Biochemist: The target is a hydrogenase maturation protease from the Bacteroidota/Chlorobiota group, with this sequence: MKSEKTDIYTNSETGCKPLLLIGVGNDSRADDGLGWSFLDRVKEKFPDGKMPLNPGAGPVPFDIEYRYQLQVEDAALISHYRKVVFIDATEEVHDEGFAIKECESSGTYHFSSHIQGPESILYLSEVLFGRSPETFIVSISGYEWELGIEMCERAAENLEKAFNTFLDRQLKPEHNVNQ

The starting minibinder is: SFEWIKKMTKKERKELHKIAKKIVDILLDELFKLKKRDKENGGKNPEDKEMIEIIKEIIIALLEIILEIDKQ

Here is the predicted structure of the unmutated complex.
Amino acid sequence: MKSEKTDIYTNSETGCKPLLLIGVGNDSRADDGLGWSFLDRVKEKFPDGKMPLNPGAGPVPFDIEYRYQLQVEDAALISHYRKVVFIDATEEVHDEGFAIKECESSGTYHFSSHIQGPESILYLSEVLFGRSPETFIVSISGYEWELGIEMCERAAENLEKAFNTFLDRQLKPEHNVNQ
Amino acid sequence: SFEWIKKMTKKERKELHKIAKKIVDILLDELFKLKKRDKENGGKNPEDKEMIEIIKEIIIALLEIILEIDKQ
Repeated sequence: MKSEKTDIYTNSETGCKPLLLIGVGNDSRADDGLGWSFLDRVKEKFPDGKMPLNPGAGPVPFDIEYRYQLQVEDAALISHYRKVVFIDATEEVHDEGFAIKECESSGTYHFSSHIQGPESILYLSEVLFGRSPETFIVSISGYEWELGIEMCERAAENLEKAFNTFLDRQLKPEHNVNQ
Repeated sequence: SFEWIKKMTKKERKELHKIAKKIVDILLDELFKLKKRDKENGGKNPEDKEMIEIIKEIIIALLEIILEIDKQ
């Protein structure tokens, strides 16, 4: 069986891996590659696959997944993690060029095999597995979407700001204190 | 754990992937219909609760198969 089955039965909450980062998009379509580029930056910064998650604690391992779009099977994937971060490009213009927010379960399911959002994937994980990770969405404003065009400079600046803010929040437990 | 998937040809894995995704779609649709019916009946039909759990188990197994194929 999966290596974590015994841990689940003997350690009800301790069988989950610490962190999964999922970047969504298409790096061949200009700024639609922002989610994937975010993951590339993470790999560059933390080549040993571990990042600081809390002050005073040692680095924790993380996994990375690249996606063109989310699929229903990702509900099973995320069910094995304590914390999940979805990163994608958005056409929505944010004043700071990005937004980071907690993902809320959709509470409903209407479409299988169609385009799935993080909220629906989180809901499916709850329904199927009786558990769900603490989940966040990093949305990075993009401006160019055409095939075969490179990421524009403005989007690259937004990426850097989002990446640095993400790291800063992961090092400062106050962003998690309201829980 | 999924050694039998690794022993399949690429063509066979592709066909299994298609079939598994199609069955998952059908079973998710049925699962949520049953959940709605169970809620509307106030949970008074234990056969609905049993069928919900059976369908969930089948869906879970299929999702794990799909994930394993995607690793290949």

Structural biologist: All the structures and binding effects here are computed, not measured in a laboratory.

Biochemist: Take Lys21Glu + Phe32Ile, in the binder's second helix. Lys21 hydrogen-bonds to the target's Gln71 and forms a salt bridge with its Glu73; Phe32 lies against its Tyr109, Tyr123, Leu124 and Val127. Does this step reduce predicted binding?

Structural biologist: Yes, it does, so we keep the starting design. No reliable pose emerges. Glutamate probably repels Glu73, and isoleucine may underfill the ring's hydrophobic site.

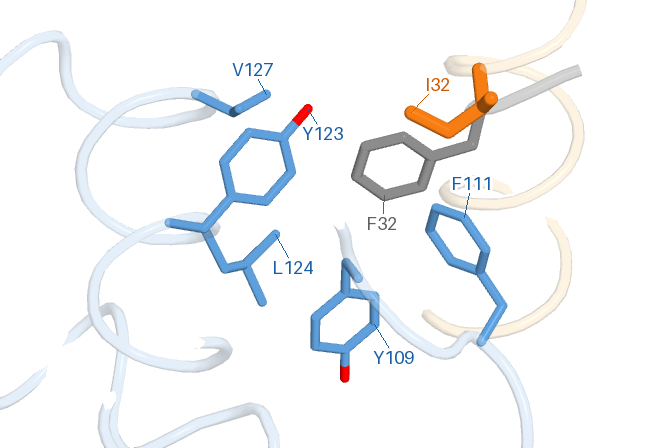
Phe32Ile near the target's Tyr109, Tyr123, Leu124 and Val127, with the old side chain gray, the new one orange and target residues blue. The close-ups each come from a single predicted structure, whose polar contacts are dashed; the description keeps to bonds found in a majority of the models.

Biochemist: Leu28 touches the target's Val72 and Tyr109. Lys56, in the third helix, meets its Leu128 and hydrogen-bonds to its Val127 backbone. With Leu28Tyr + Lys56Glu, does the modelled hold change?

Structural biologist: Yes, it weakens greatly, and the placement becomes uncertain. Glutamate cannot donate lysine's hydrogen bond, and tyrosine may fit poorly.

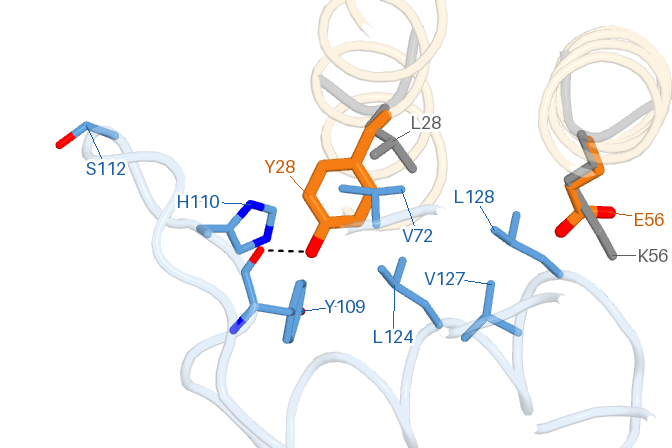
Leu28Tyr + Lys56Glu with the target's Val72, Tyr109, Val127 and Leu128.

Biochemist: Asp25 has no steady target contact, while Asp70, in the third helix, sits near the target's Glu73. Determine whether predicted binding rises after Asp25Gly + Asp70Asn.

Structural biologist: Yes, it rises sharply, and this becomes the working design. Asn70 hydrogen-bonds to Glu73, Gly25 makes no lasting contact, and the binder's Val24 replaces Leu28 against the target's Val72. Trading charge repulsion for a hydrogen bond is a plausible reason, though the two changes aren't separated.

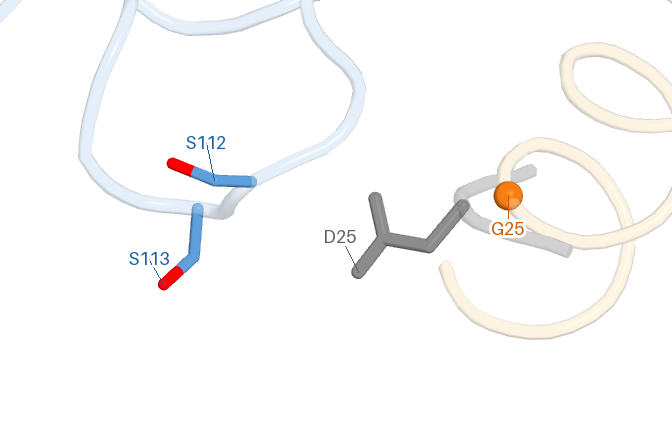
Asp25Gly with the target's Ser112 and Ser113.

Biochemist: In the third helix, Ile60 rests on the target's Leu128 and Phe129, and Ile66 on its Glu73. Up, down or flat: expected binding after Ile60Trp + Ile66Tyr?

Structural biologist: Far down from the working design. There is no dependable pose to inspect, but two large rings may crowd the helix off the target.

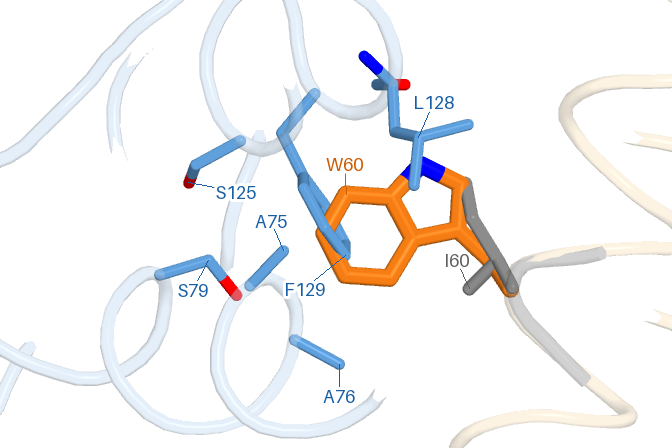
Ile60Trp laid onto the earlier design's pose, near the target's Ala76, Leu128 and Phe129.

Biochemist: Leu28 now touches the target's Tyr109, and Lys56 bonds to its Val127 backbone. Summarise the computed consequence of Leu28Glu + Lys56Tyr.

Structural biologist: Much reduced binding, with no settled arrangement. Glutamate brings charge to a hydrophobic surface, and tyrosine may not reproduce lysine's flexible reach.

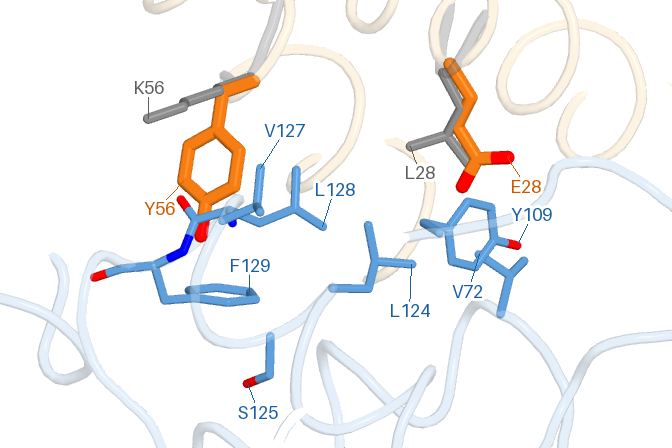
Leu28Glu + Lys56Tyr laid onto the earlier design's pose, with the target's Tyr109, Val127 and Leu128.

Biochemist: Lys21 pairs with the target's Gln71 and Glu73, and Leu67, in the third helix, covers its Glu73, Ala76 and Leu77. Does Lys21Arg + Leu67Gln reduce predicted binding?

Structural biologist: Yes, greatly. Arg21 preserves lysine's interactions, but Gln67 touches only Glu73. The binder's Val24 also leaves the target's Val72, and its Glu64 loses a hydrogen bond to the target's His80. I suspect the lost hydrophobic cover at 67, though arginine could contribute.

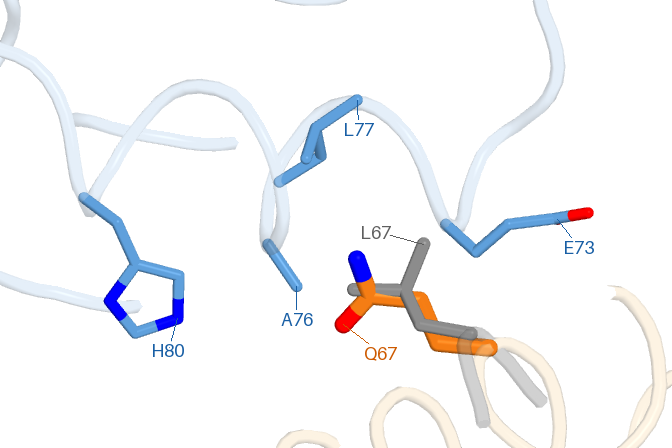
Leu67Gln with the target's Glu73, Ala76, Leu77 and His80.

Biochemist: Ile59, in the third helix, leans on the target's Leu128, and Leu67 on its Glu73, Ala76 and Leu77. If we swap in Ile59Leu + Leu67Met, is the modelled hold different?

Structural biologist: Yes, much weaker, with no trustworthy pose. Both changes stay hydrophobic, so shape may matter, but no contacts are available to explain it.

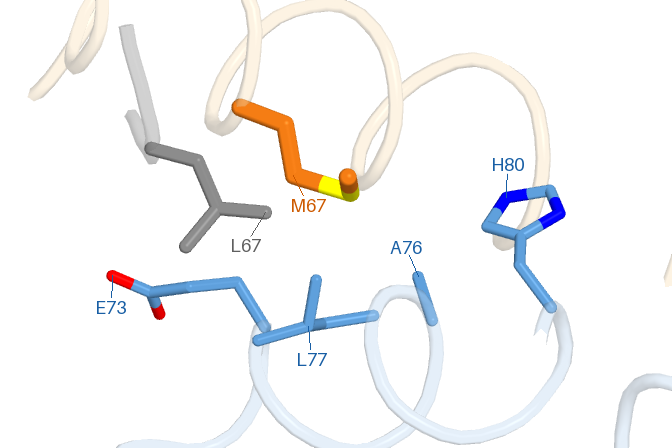
Leu67Met with the target's Glu73, Ala76, Leu77 and His80.

Biochemist: Lys35, in the second helix, lies against the target's Val127, whose backbone bonds to Lys56. Determine whether expected binding rises after Lys35Phe + Lys56Ile.

Structural biologist: No, it falls steeply, and the complex is poorly defined. Isoleucine's side chain cannot hydrogen-bond, and removing both charges may leave this patch too greasy to dock in one orientation.

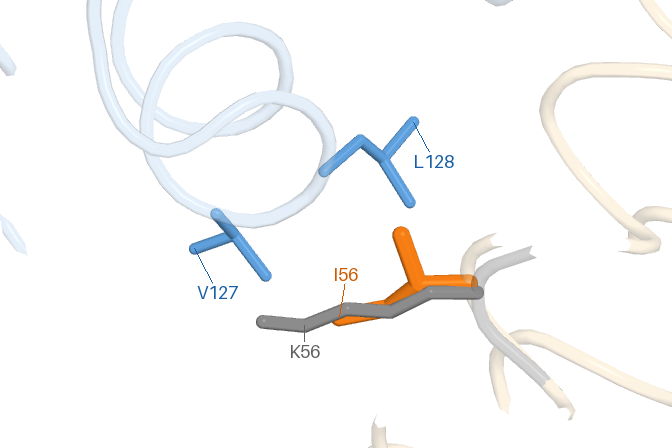
Lys56Ile laid onto the earlier design's pose, beside the target's Val127 and Leu128.

Biochemist: Ile59 contacts the target's Leu128, and Glu64, further along that helix, hydrogen-bonds to its His80. Up, down or flat: the prediction for Ile59Thr + Glu64Ile?

Structural biologist: Down, by a lot. Thr59 still reaches Leu128, but Ile64 finds no steady partner. The binder's Leu28 takes over from Val24 against the target's Val72. Losing the His80 bond is a likely cost.

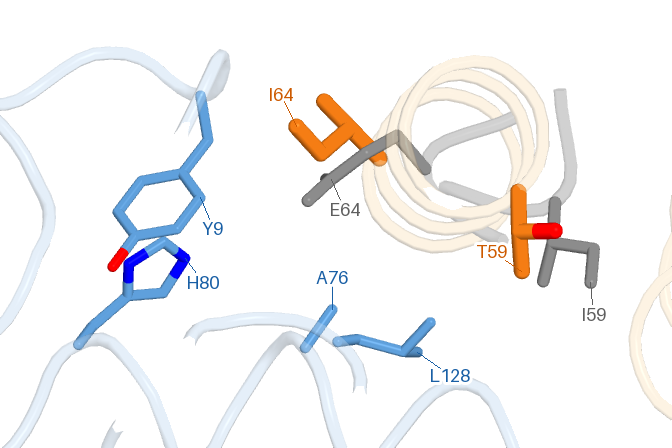
Ile59Thr + Glu64Ile with the target's Ala76, His80 and Leu128.

Biochemist: Summarise the computed effect of Lys56Leu + Leu67Phe, replacing the lysine bonded to the target's Val127 backbone and the leucine over its Glu73, Ala76 and Leu77.

Structural biologist: Greatly reduced binding, without a credible pose. Leucine cannot supply the backbone bond, and a rigid ring may not sit where Leu67 does.

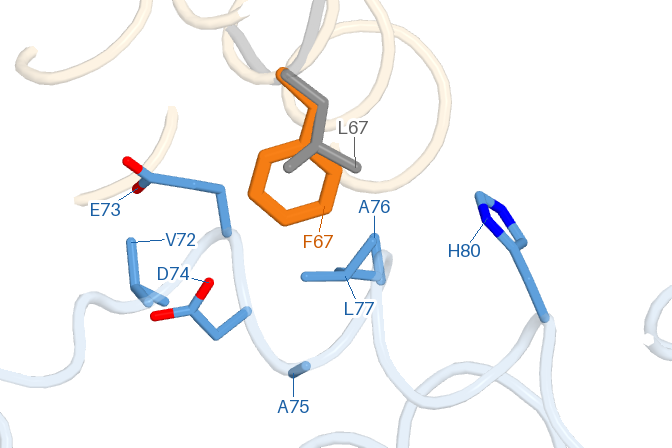
Leu67Phe laid onto the earlier design's pose, near the target's Glu73, Ala76 and Leu77.

Biochemist: Glu64 bonds to the target's His80, a turn from where Leu67 meets its Glu73, Ala76 and Leu77. Does Glu64Arg + Leu67Met reduce predicted binding?

Structural biologist: Yes, severely, and the docking is unresolved. Arginine turns a hydrogen-bond acceptor into a positive donor, which may not suit His80. Methionine at 67 has now appeared in two losing pairs, though never alone.

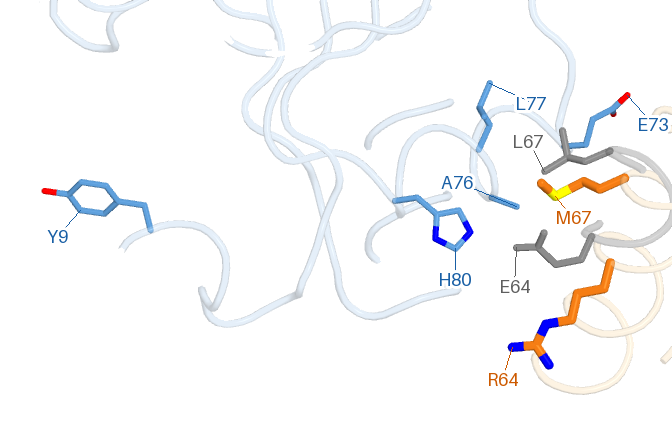
Glu64Arg + Leu67Met with the target's Glu73, Ala76, Leu77 and His80.

Biochemist: In the second helix, Leu28 touches the target's Tyr109, and Leu31 just grazes its Val127 and Leu128. Does Leu28Asn + Leu31Phe alter the modelled hold?

Structural biologist: Yes, it loosens considerably. Phe31 sits more fully against Val127 and Leu128, and Asn28 meets the target's Phe111 instead of Tyr109, but Lys56 loses its backbone bond. The ring may displace the lysine, or asparagine may be too polar. Added contact need not mean a better fit.

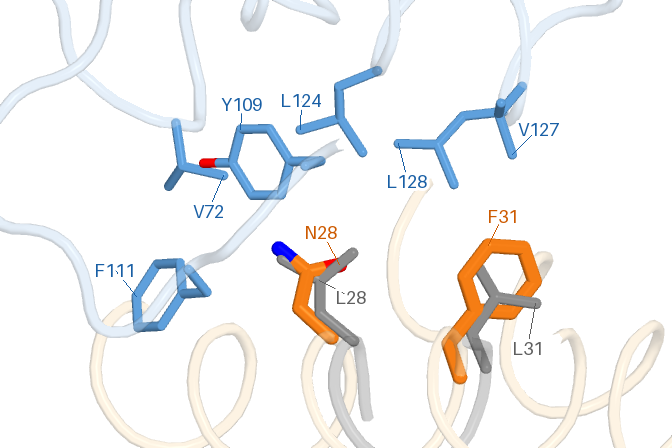
Leu28Asn + Leu31Phe with the target's Tyr109, Phe111, Val127 and Leu128.

Biochemist: Lys35 touches the target's Val127, and Leu63, in the third helix, nestles against its Val72, Glu73 and Ala76. Determine whether predicted binding rises after Lys35Asn + Leu63Lys.

Structural biologist: No, it drops heavily, leaving no convincing pose. Even with Glu73 nearby, burying lysine beside Val72 and Ala76 is probably costly, and asparagine may be too short to cover Val127.

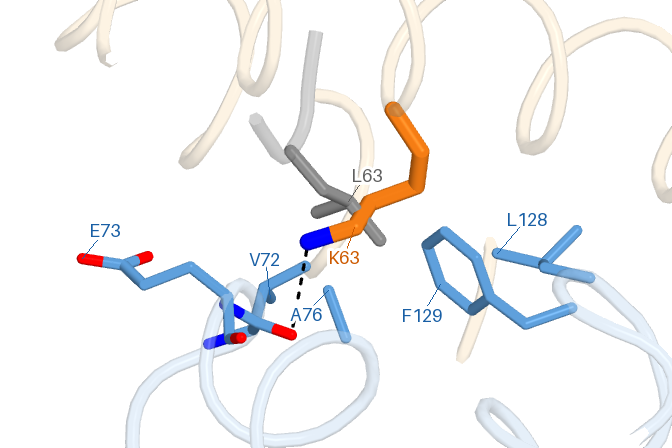
Leu63Lys with the target's Val72, Glu73 and Ala76.

Biochemist: Phe32 sits among the target's Tyr109, Tyr123, Leu124 and Val127, and Ile60 on its Leu128 and Phe129. Up, down or flat: expected binding after Phe32Tyr + Ile60Ala?

Structural biologist: Far down. Tyr32 only brushes Tyr109, and Ala60 keeps just Phe129. The binder's Val24 and Lys35 lose their contacts, and Lys56 its backbone bond. The hydroxyl may push the ring out of its site while alanine leaves a gap.

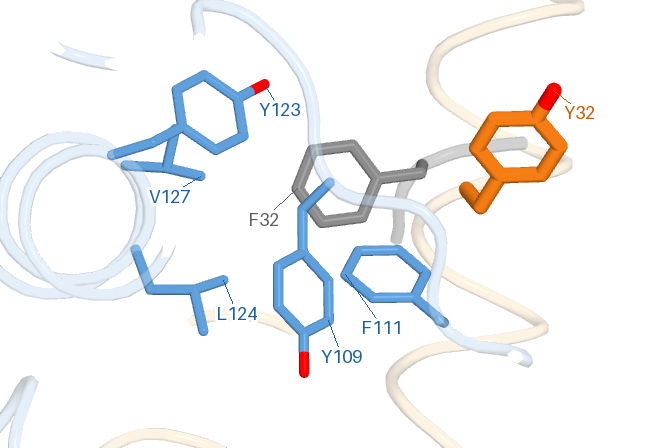
Phe32Tyr with the target's Tyr109, Tyr123, Leu124 and Val127.

Biochemist: Ile59 rests on the target's Leu128, while nearby Ala61 has no steady target contact. Summarise the computed consequence of Ile59Thr + Ala61Glu.

Structural biologist: Enhanced binding, making this the working design. Thr59 stays against Leu128, Glu61 has no stable target partner, and the binder's Leu28 replaces Val24 against the target's Val72. These contacts don't explain the gain. Since threonine is tolerated here, Glu64Ile looks the likelier cause of the earlier loss with Ile59Thr.

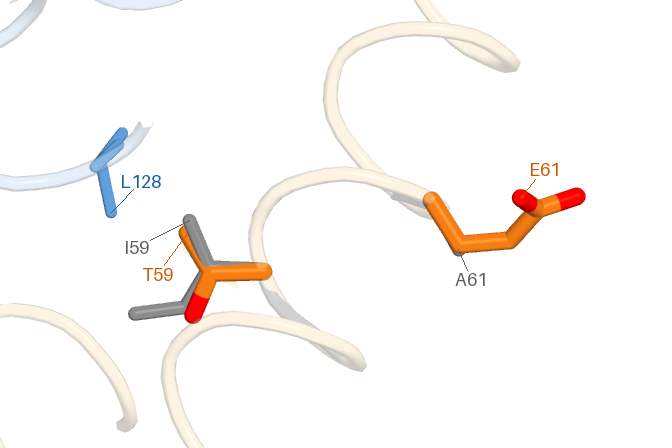
Ile59Thr + Ala61Glu with the target's Leu128.

Biochemist: Glu64 still bonds to the target's His80, and Leu67 covers its Glu73, Ala76 and Leu77. Does Glu64Ile + Leu67Tyr reduce predicted binding?

Structural biologist: Yes, far below the new working design, with no reliable placement. Isoleucine again cannot bond to His80, and tyrosine may be the wrong shape for leucine's site.

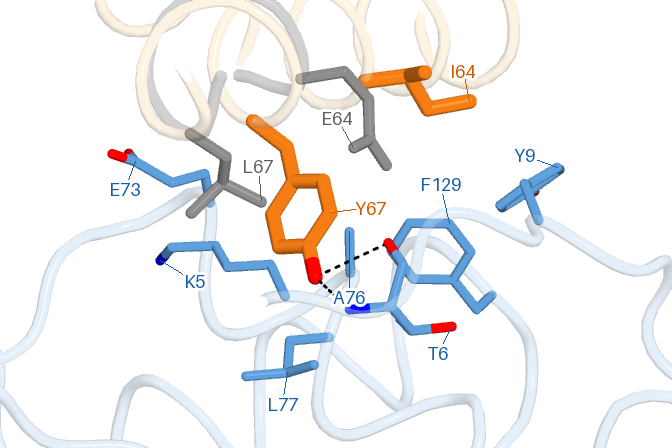
Glu64Ile + Leu67Tyr with the target's Glu73, Ala76 and Leu77.

Biochemist: Leu28 now meets the target's Val72 and Leu124, and Ile60 its Leu128 and Phe129. If we swap in Leu28Met + Ile60Trp, does the modelled hold differ?

Structural biologist: Yes, it is much poorer, and the pose is uncertain. Tryptophan at 60 again accompanies a loss, suggesting limited room, though methionine may also fit less snugly than leucine.

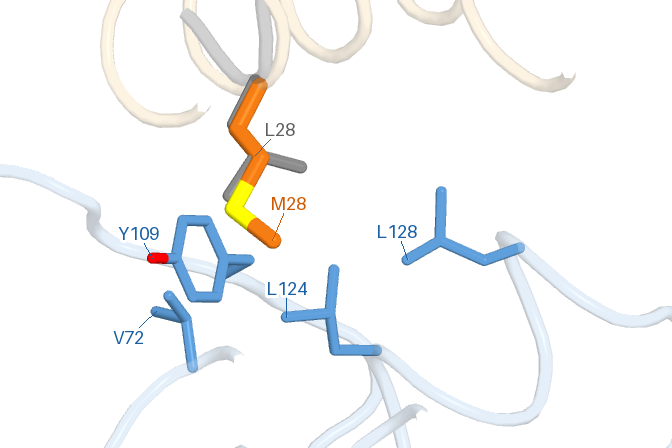
Leu28Met laid onto the earlier design's pose, near the target's Val72, Tyr109 and Leu124.

Biochemist: Phe32 contacts the target's Tyr109, Tyr123, Leu124 and Val127, and Ile60 its Leu128 and Phe129. Determine whether predicted binding rises after Phe32Trp + Ile60Tyr.

Structural biologist: No, it falls a long way, with no well-defined complex. Both side chains grow, and these hydrophobic sites may not accommodate the extra bulk.

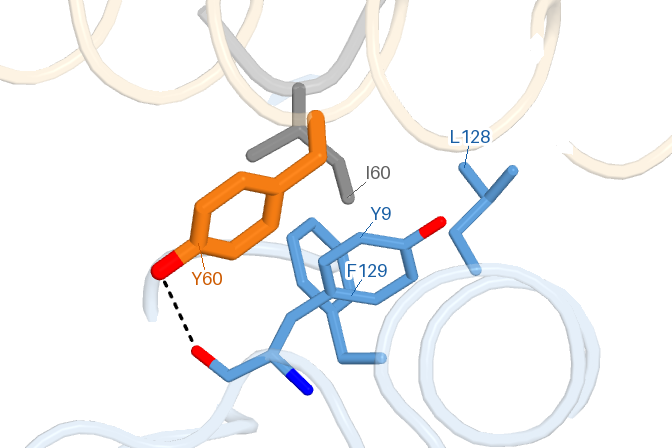
Ile60Tyr with the target's Tyr9, Leu128 and Phe129.

Biochemist: Which design comes out best overall?

Structural biologist: The one carrying Asp25Gly + Asp70Asn and Ile59Thr + Ala61Glu. It has a confidently modelled interface and is predicted to bind far better than the start: SFEWIKKMTKKERKELHKIAKKIVGILLDELFKLKKRDKENGGKNPEDKEMIEIIKEITIELLEIILEINKQ

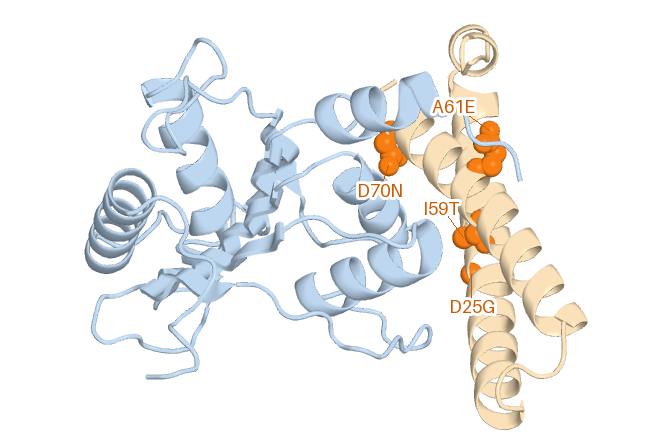
The final complex, with the target pale blue, the binder pale orange and side chains that differ from the start as orange spheres.

Biochemist: So what does this target want from a binder?

Structural biologist: The predictions favor closely fitted hydrophobic side chains on the second and third helices. The binder's Phe32 sits among the target's Tyr109, Tyr123, Leu124 and Val127, and its Leu28 against Val72 and Leu124. Its Ile60 covers the target's Leu128 and Phe129, while its Leu63, Ile66 and Leu67 line the target stretch from Val72 to Leu77. Position 59 accepts the smaller threonine.

Around these, they favor specific polar partners: a positive residue at 21 for the target's Gln71 and Glu73, neutral asparagine at 70 for Glu73, glutamate at 64 for His80, and lysines at 35 and 56 for the side chain and backbone of Val127.

They argue against acids facing the target's Glu73, larger rings at 32, 60 or 67, polar or charged residues at 28, 63 or 67, and giving up the hydrogen bonds from 56 and 64. Because every step pairs two changes, each of these preferences remains an inference.